# Antibody recognition of a helical surface on an EthD family reductase

A methionine projects from a helix of the Pseudomonas EthD family reductase, offering a flexible, nonpolar side chain to both chains of an antibody Fv.

Target sequence: MYQIIVLYGVPTDSEAFDQYYKDVHIPLVQKMPHLKSFSVSEGPITIIGGGGPYYRIALLGYEDLKSLEDSQYSSEGMKASMDAANFATGGMTALVMEVKDSLQ

Starting Fv: VH: EVQLVESGAEVKKPGSSVKVSCKASGDTPEHKYISWVRQAPGQGLEWMGGIIINLDLANYAQKFQGRVTITADESTSTAYMELSSLRSEDTAVYYCARAELIKPLYGRFYLVMDVWGQGTTVTVSS VL: QSALTQPASVSGSLGQSVTISCTGSSSDVGSNQYFSWYQQHPGKAPNLMIYDTNRASGVSNRFSGSKSGNTASLTISGLQAEDEADYYCSSVSNTFLYVFGGGTKLTVL

Predicted structure:
Amino acid sequence: MYQIIVLYGVPTDSEAFDQYYKDVHIPLVQKMPHLKSFSVSEGPITIIGGGGPYYRIALLGYEDLKSLEDSQYSSEGMKASMDAANFATGGMTALVMEVKDSLQ
Amino acid sequence: EVQLVESGAEVKKPGSSVKVSCKASGDTPEHKYISWVRQAPGQGLEWMGGIIINLDLANYAQKFQGRVTITADESTSTAYMELSSLRSEDTAVYYCARAELIKPLYGRFYLVMDVWGQGTTVTVSS
Amino acid sequence: QSALTQPASVSGSLGQSVTISCTGSSSDVGSNQYFSWYQQHPGKAPNLMIYDTNRASGVSNRFSGSKSGNTASLTISGLQAEDEADYYCSSVSNTFLYVFGGGTKLTVL
Repeated sequence: MYQIIVLYGVPTDSEAFDQYYKDVHIPLVQKMPHLKSFSVSEGPITIIGGGGPYYRIALLGYEDLKSLEDSQYSSEGMKASMDAANFATGGMTALVMEVKDSLQ
Repeated sequence: EVQLVESGAEVKKPGSSVKVSCKASGDTPEHKYISWVRQAPGQGLEWMGGIIINLDLANYAQKFQGRVTITADESTSTAYMELSSLRSEDTAVYYCARAELIKPLYGRFYLVMDVWGQGTTVTVSS
Repeated sequence: QSALTQPASVSGSLGQSVTISCTGSSSDVGSNQYFSWYQQHPGKAPNLMIYDTNRASGVSNRFSGSKSGNTASLTISGLQAEDEADYYCSSVSNTFLYVFGGGTKLTVL
């Protein structure tokens, strides 16, 4: 299973970020093909041991790397990626990784 | 082979606007991303913004936000760049370039400007 | 988008090798950052030479790209007179925002 983890820094206007993200950006991401899961952080993010602030974290899950790439290259994926420039004034970092269930 | 043909040279007065066209022809990719890059005399390249023609999605460099408008006509494969409130420092050659999204390798995407128009000279003088 | 730093000029003799550097900001770490290289002759549009470490179609194998950390290098071997041009590095963000370096003038002696 593959995931994209999106880390948003503190925006210049938190209320504007929240409104746009909910009303515009989330619907765009929900249209992306091959998504197995889509989760978004809620409320303040605590860094154990302290450190630099993150304002919002999103997790996009995919079955495999090909599904992830096809999703990101799709019209919907490109639209969602470009849309982030409209609200992510505190910066955006995207991480791609394979994940495995280590409890089993 | 892809070709980009830009509109002809323009001479403009300060405070006016200019609109440059860029027509793409030939074998084109599914996502037609057209960038606008300018170059003032003796200066470097400066990215202004771009548009995905078939999605009508535009983005802009922060420096030009509010003064530049990039639009497209998918039926003619033509992109447009309009720069308003012209000043003498806007005198430059304005290039359009097709950006090609090269398919990812291990989650990496390459977006490269692989075909360039001939450039449109815009001169702003009183 | 972070500024890209290039030397203003480099020079080399016919048949020799030169390397042009491009350094980005560490603030772009963790994005889909890569550097591309463009060649521009006077009065002409730029041409794509290198994207990341790959040669663009039709580009001579005398041109090679490499990277280490936030620094990319364009190396031109077997210098020829026609290599005399301006060279620009660029990067693109994961939201499709581009930036160019200031450019490097290559003089072939």

That methionine is target Met82, with residues numbered sequentially along each chain and not by an antibody scheme. In the starting model it meets heavy-chain Ile52, Leu57 and Asn59 and light-chain Phe96. Target Met78 lies one helical turn away, and target Tyr73 rests against heavy-chain Leu101 and Phe109.

All structures and binding changes described here come from computation, with none measured at the bench. Each candidate is made from, and compared with, the best design so far, called the parent.

## CDR-H2 and CDR-L3 around the methionine helix

Heavy-chain p.Leu57Asp is predicted to bind worse than the parent. The leucine lies against target Lys79 and Met82, whereas the aspartate candidate cannot be placed reliably on the target. A carboxylate might seem a good partner for the lysine, but losing nonpolar cover over the methionine and the lysine's hydrocarbon stem probably matters more. Leucine stays.

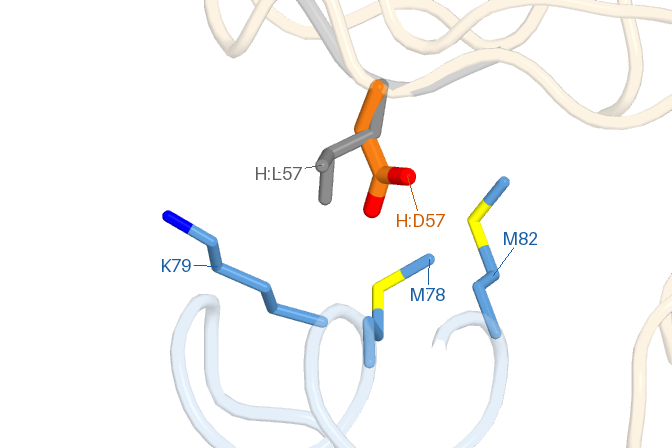
Heavy-chain p.Leu57Asp is laid onto the parent's pose, with the old side chain in gray, the new one in orange, and target Met78, Lys79 and Met82 in blue. The close-ups each come from a single predicted structure, whose polar contacts are dashed; only those that persist from model to model count as bonds in the text.

Light-chain p.Phe96Pro leaves predicted binding about the same. The phenylalanine ring touches target Met78 and Met82, while proline makes no lasting contact and the Fv shifts. Heavy-chain Leu55 and Asn59 gain hydrogen bonds to target Lys79 and Met82, respectively, as heavy-chain His31 and Phe109 let go of target Tyr73. These gains and losses may offset one another, and the parent is kept.

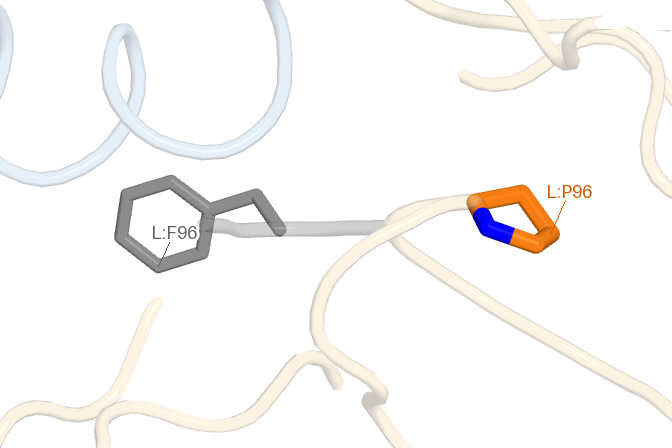
Light-chain p.Phe96Pro is shown with the parent laid onto the new pose and no target residue near enough to draw.

Light-chain p.Thr95Val is computed to be neutral. Replacing a hydroxyl with a methyl preserves the contact with target Ala84 and extends it to Ala85, while heavy-chain Phe109 loses touch with target Tyr73. The alanine patch seems to accept either small, branched side chain. The edit is not carried forward.

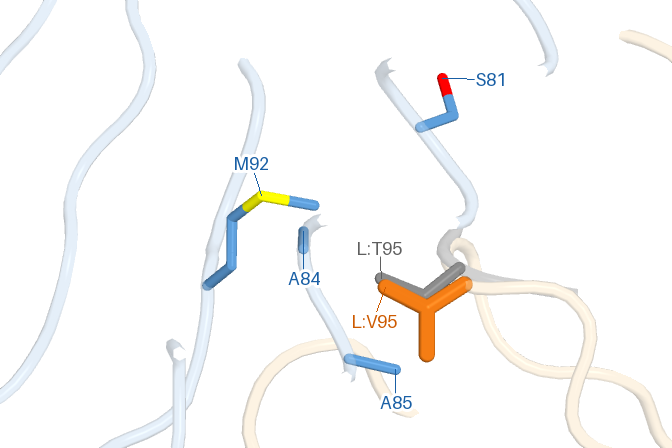
Light-chain p.Thr95Val appears beside target Ser81, Ala84, Ala85 and Met92.

## CDR-L3 and the neighboring strand

With heavy-chain p.Lys103Val and light-chain p.Asn94Ser together, predicted binding is weaker. In the parent, the asparagine rests on target Met92, a strand residue, and the lysine has no persistent partner on the target. The candidate's pose is too uncertain to reveal new contacts or show which edit is responsible. Both are dropped.

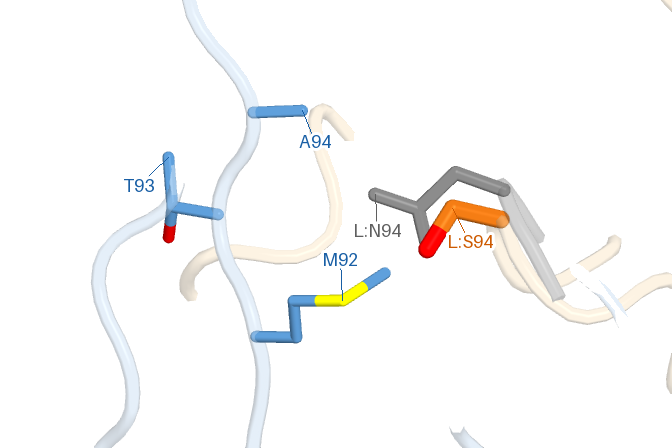
Light-chain p.Asn94Ser is shown with target Met92, Thr93 and Ala94.

The candidate carrying light-chain p.Asn94Trp and p.Phe96Met is predicted to bind about as well as the parent. Tryptophan trades the asparagine's contact with target Met92 for a hydrogen bond to target Ser81 and contact with Ala94. The new methionine covers target Met78 and Met82 as phenylalanine does, suggesting that a flexible nonpolar chain can stand in for the ring. Neither edit is retained.

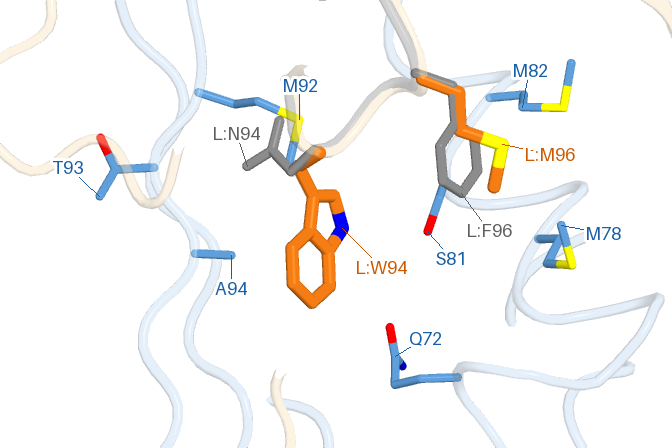
Light-chain p.Asn94Trp and p.Phe96Met appear among target Gln72, Met78, Ser81, Met82, Met92 and Ala94.

Pairing heavy-chain p.Ala58Trp with light-chain p.Asn94Tyr makes no appreciable difference to predicted binding. Heavy-chain residue 58 only grazes target Met82, whether small or large. The tyrosine keeps the contact with target Met92, reaches target Ser81 and Ala94, and hydrogen-bonds to target Gln72. There appears to be room for an aromatic ring here, although the added contacts bring no net computed benefit. The parent stands.

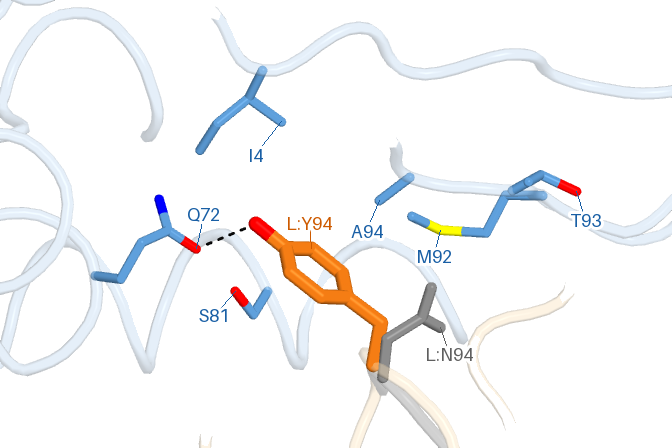
Light-chain p.Asn94Tyr is drawn with target Ile4, Gln72, Ser81, Met92, Thr93 and Ala94.

## The loops around target Tyr73

Heavy-chain p.Pro104Lys combined with light-chain p.Gly30Lys is predicted to bind far better. The proline only brushes target Glu69, whereas its replacement hydrogen-bonds through its backbone to target Tyr73. The backbone of heavy-chain Gly107 also gains a bond to that tyrosine, and heavy-chain Leu55 and Leu57 reach target Lys79 and Asp83, respectively. On the light chain, a glycine that skims target Thr93 and Ala94 gives way to a lysine with no consistent contact.

Proline lacks an amide hydrogen and restricts the backbone, so removing it plausibly lets CDR-H3 settle around the tyrosine. Because the edits arrive together, neither can take the credit alone. This candidate becomes the parent.

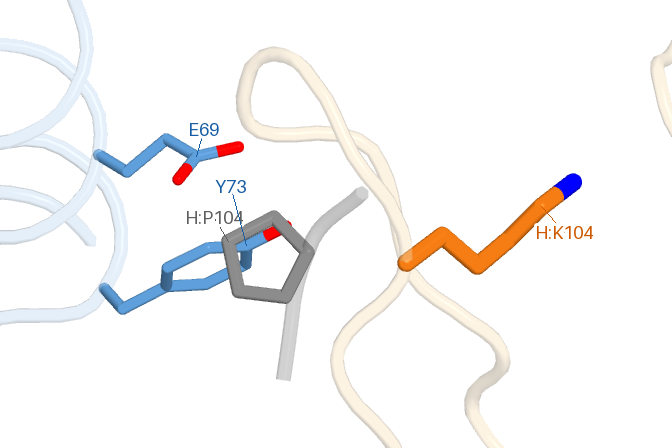
Heavy-chain p.Pro104Lys is shown beside target Glu69 and Tyr73.

Predicted binding is essentially unchanged by heavy-chain p.His31Phe. In the parent, this CDR-H1 histidine touches target Ser75 and Met78, and phenylalanine keeps only the methionine contact. The polar character of histidine therefore seems dispensable in this setting, but the edit offers no advantage and is set aside.

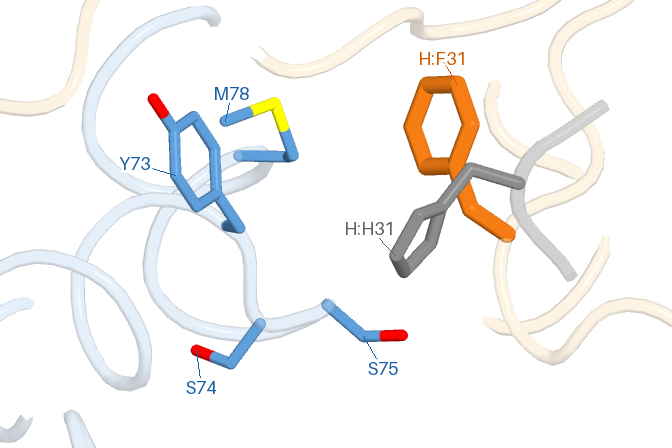
Heavy-chain p.His31Phe appears with target Tyr73, Ser74, Ser75 and Met78.

Heavy-chain p.Gly107Val is computed to be unfavorable. Valine reaches target Leu68, Glu69 and Val96 but forfeits the glycine's backbone hydrogen bond to target Tyr73. The Fv moves, separating heavy-chain Tyr33, Leu55 and Leu57 from target Met82, Lys79 and Asp83, respectively. A branched side chain may crowd a place where the loop needs to approach closely. Glycine remains.

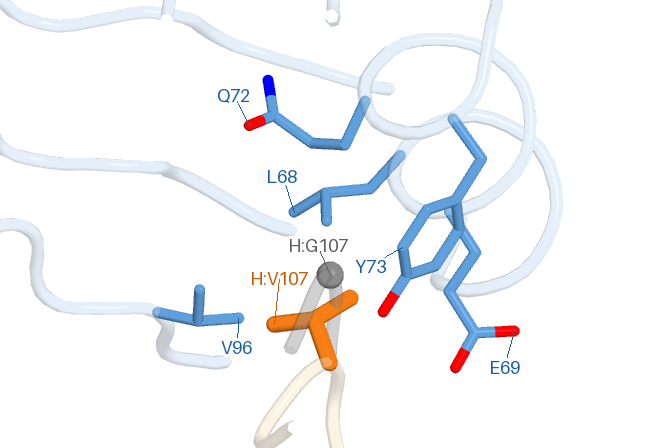
Heavy-chain p.Gly107Val is drawn among target Leu68, Glu69, Gln72, Tyr73 and Val96.

## Side chains along the target helices

When heavy-chain p.Leu57Arg accompanies heavy-chain p.Lys103Tyr, predicted binding is far weaker. The parent's leucine lies across target Lys79, Met82 and Asp83, and its lysine now rests against target Tyr73. No dependable pose emerges for the candidate. Taken with the earlier aspartate, the result suggests that heavy-chain position 57 suits neither charge, although the new tyrosine could also be responsible. Both edits are discarded.

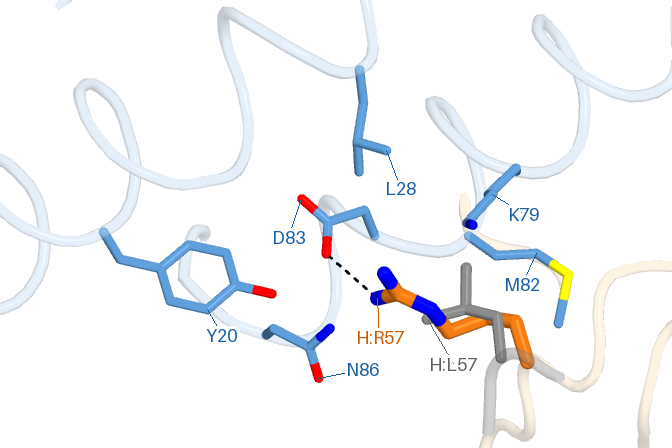
Heavy-chain p.Leu57Arg is shown with target Tyr20, Leu28, Lys79, Met82, Asp83 and Asn86.

A candidate with heavy-chain p.Leu55Gln and p.Lys103Trp is predicted to bind worse. Glutamine keeps the leucine's contacts with target Ser75 and Lys79 and adds hydrogen bonds to both. Tryptophan gives up target Tyr73 to touch and hydrogen-bond to target Glu69. Although further contacts form elsewhere, heavy-chain Lys104 and Tyr106 lose their backbone bonds to target Tyr73 and Glu69, respectively. New polar contacts must compete with water, and here they may not repay the disturbance to CDR-H3. The parent is retained.

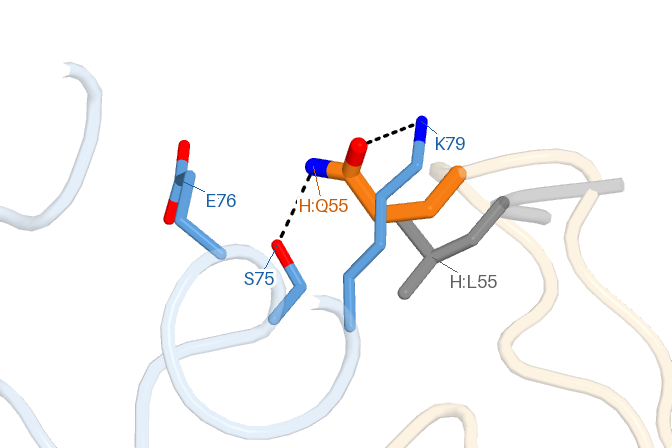
Heavy-chain p.Leu55Gln appears beside target Ser75, Glu76 and Lys79.

The combination of heavy-chain p.Tyr106Met and light-chain p.Phe96Glu is computed to be strongly unfavorable. Methionine still touches target Leu65 and Val96 but lacks the tyrosine's backbone bond to target Glu69, and glutamate abandons target Met78 and Met82. The pose changes, with CDR-H2 gaining hydrogen bonds while heavy-chain Gly107 and Arg108 lose theirs to target Tyr73.

Since an earlier parent tolerates proline or methionine at light-chain position 96, charge beside a nonpolar patch is a likelier problem than loss of that ring. The heavy-chain edit may contribute too, and neither is kept.

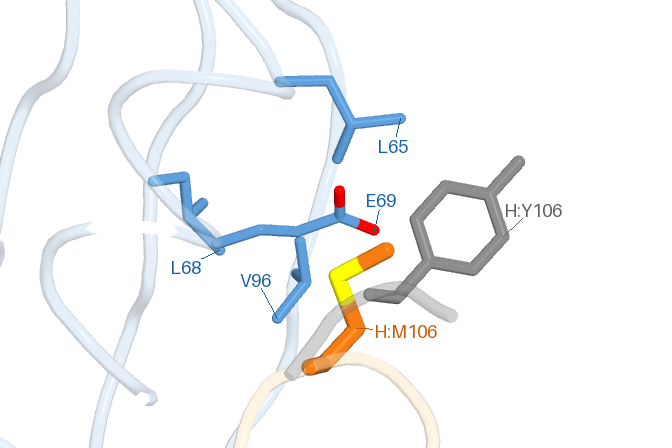
Heavy-chain p.Tyr106Met is drawn with target Leu65, Leu68, Glu69 and Val96.

## CDR-H3 between target Met82 and Tyr73

Heavy-chain p.Leu111Phe is predicted to bind better. Leucine has no sustained contact with the target, but the larger ring reaches target Met82. Nearby, heavy-chain Phe109 gains contacts with target Met78, Ser81 and Met82. Aromatic faces pair well with methionine's polarizable sulfur, which probably outweighs the contacts lost by heavy-chain Leu57, Asn59 and Arg108. The candidate takes over as the parent.

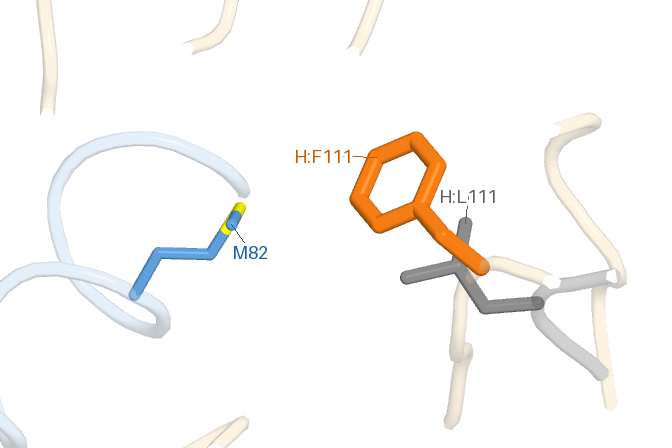
Heavy-chain p.Leu111Phe is shown next to target Met82.

Predicted binding is much weaker with heavy-chain p.Gly107Thr. The backbone hydrogen bond to target Tyr73 survives, while heavy-chain Phe109 loses target Met82 and picks up Tyr73. These modest changes do not fully explain so large an effect. Threonine and valine both branch close to the backbone, so the loop may depend on glycine's small size or conformational freedom. The edit is rejected.

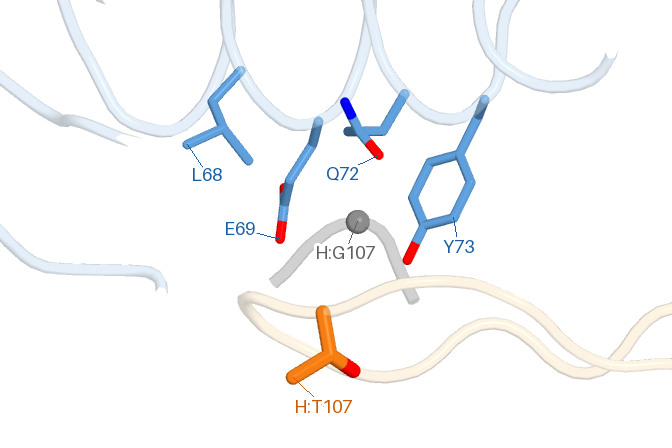
Heavy-chain p.Gly107Thr appears among target Leu68, Glu69, Gln72 and Tyr73.

Together, heavy-chain p.Leu105Pro and light-chain p.Val29Ile are computed to be favorable. Proline, like the leucine it replaces, only skims target Glu69 and Tyr73, and neither light-chain side chain holds a contact with the target. The contacts thus leave the gain unexplained. Proline might steady the bound shape of CDR-H3, or isoleucine might fill space within the light chain. Both edits are carried forward.

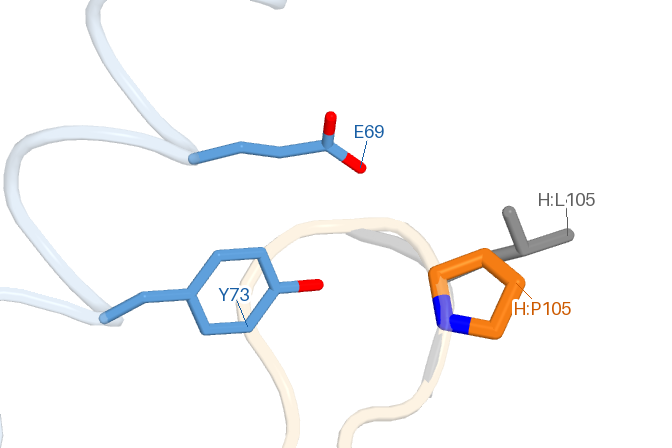
Heavy-chain p.Leu105Pro is drawn beside target Glu69 and Tyr73.

## The interface as a whole

This last candidate is the best overall and is predicted to bind far better than the starting Fv, with a confidently modelled interface. It carries heavy-chain p.Pro104Lys, p.Leu105Pro and p.Leu111Phe, along with light-chain p.Val29Ile and p.Gly30Lys.

Final Fv: VH: EVQLVESGAEVKKPGSSVKVSCKASGDTPEHKYISWVRQAPGQGLEWMGGIIINLDLANYAQKFQGRVTITADESTSTAYMELSSLRSEDTAVYYCARAELIKKPYGRFYFVMDVWGQGTTVTVSS VL: QSALTQPASVSGSLGQSVTISCTGSSSDIKSNQYFSWYQQHPGKAPNLMIYDTNRASGVSNRFSGSKSGNTASLTISGLQAEDEADYYCSSVSNTFLYVFGGGTKLTVL

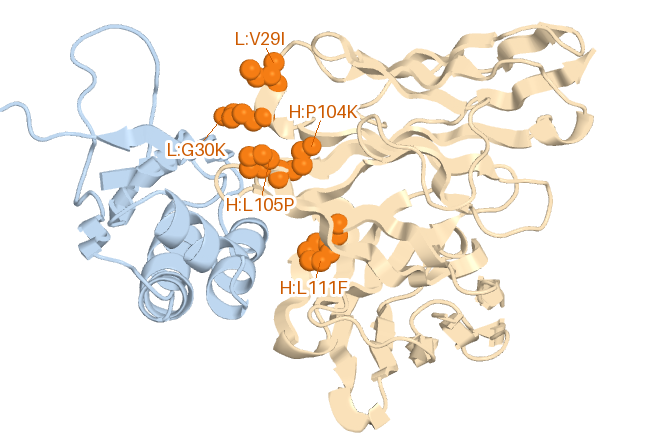
The final complex shows the target in pale blue and the Fv in pale orange, with side chains that differ from the start as orange spheres.

The predictions favor nonpolar cover over target Met78 and Met82. Aromatic rings at heavy-chain positions 33, 109 and 111 and light-chain position 96 supply it, supported by aliphatic side chains at heavy-chain positions 52, 57 and 101. Phenylalanine at heavy-chain position 111 is the one improvement isolated by a single edit.

They also favor a CDR-H3 backbone that hydrogen-bonds to target Tyr73 through heavy-chain Lys104 and Gly107, and to target Glu69 through heavy-chain Tyr106. Proline appears better placed at heavy-chain position 105 than at 104, although both comparisons involve a second edit. Heavy-chain positions 31 and 58 and light-chain positions 94 and 95 accept some variation without predicted gain.

The computed results argue against branched side chains at heavy-chain position 107 and, less cleanly, against charge at heavy-chain position 57 or an acid at light-chain position 96. Replacing heavy-chain Lys103 also calls for caution, since every such candidate is predicted to bind worse, though none tests it alone. Overall, the predictions favor a binder that covers the methionines and preserves the loop's fit around the tyrosine over one that simply adds contacts.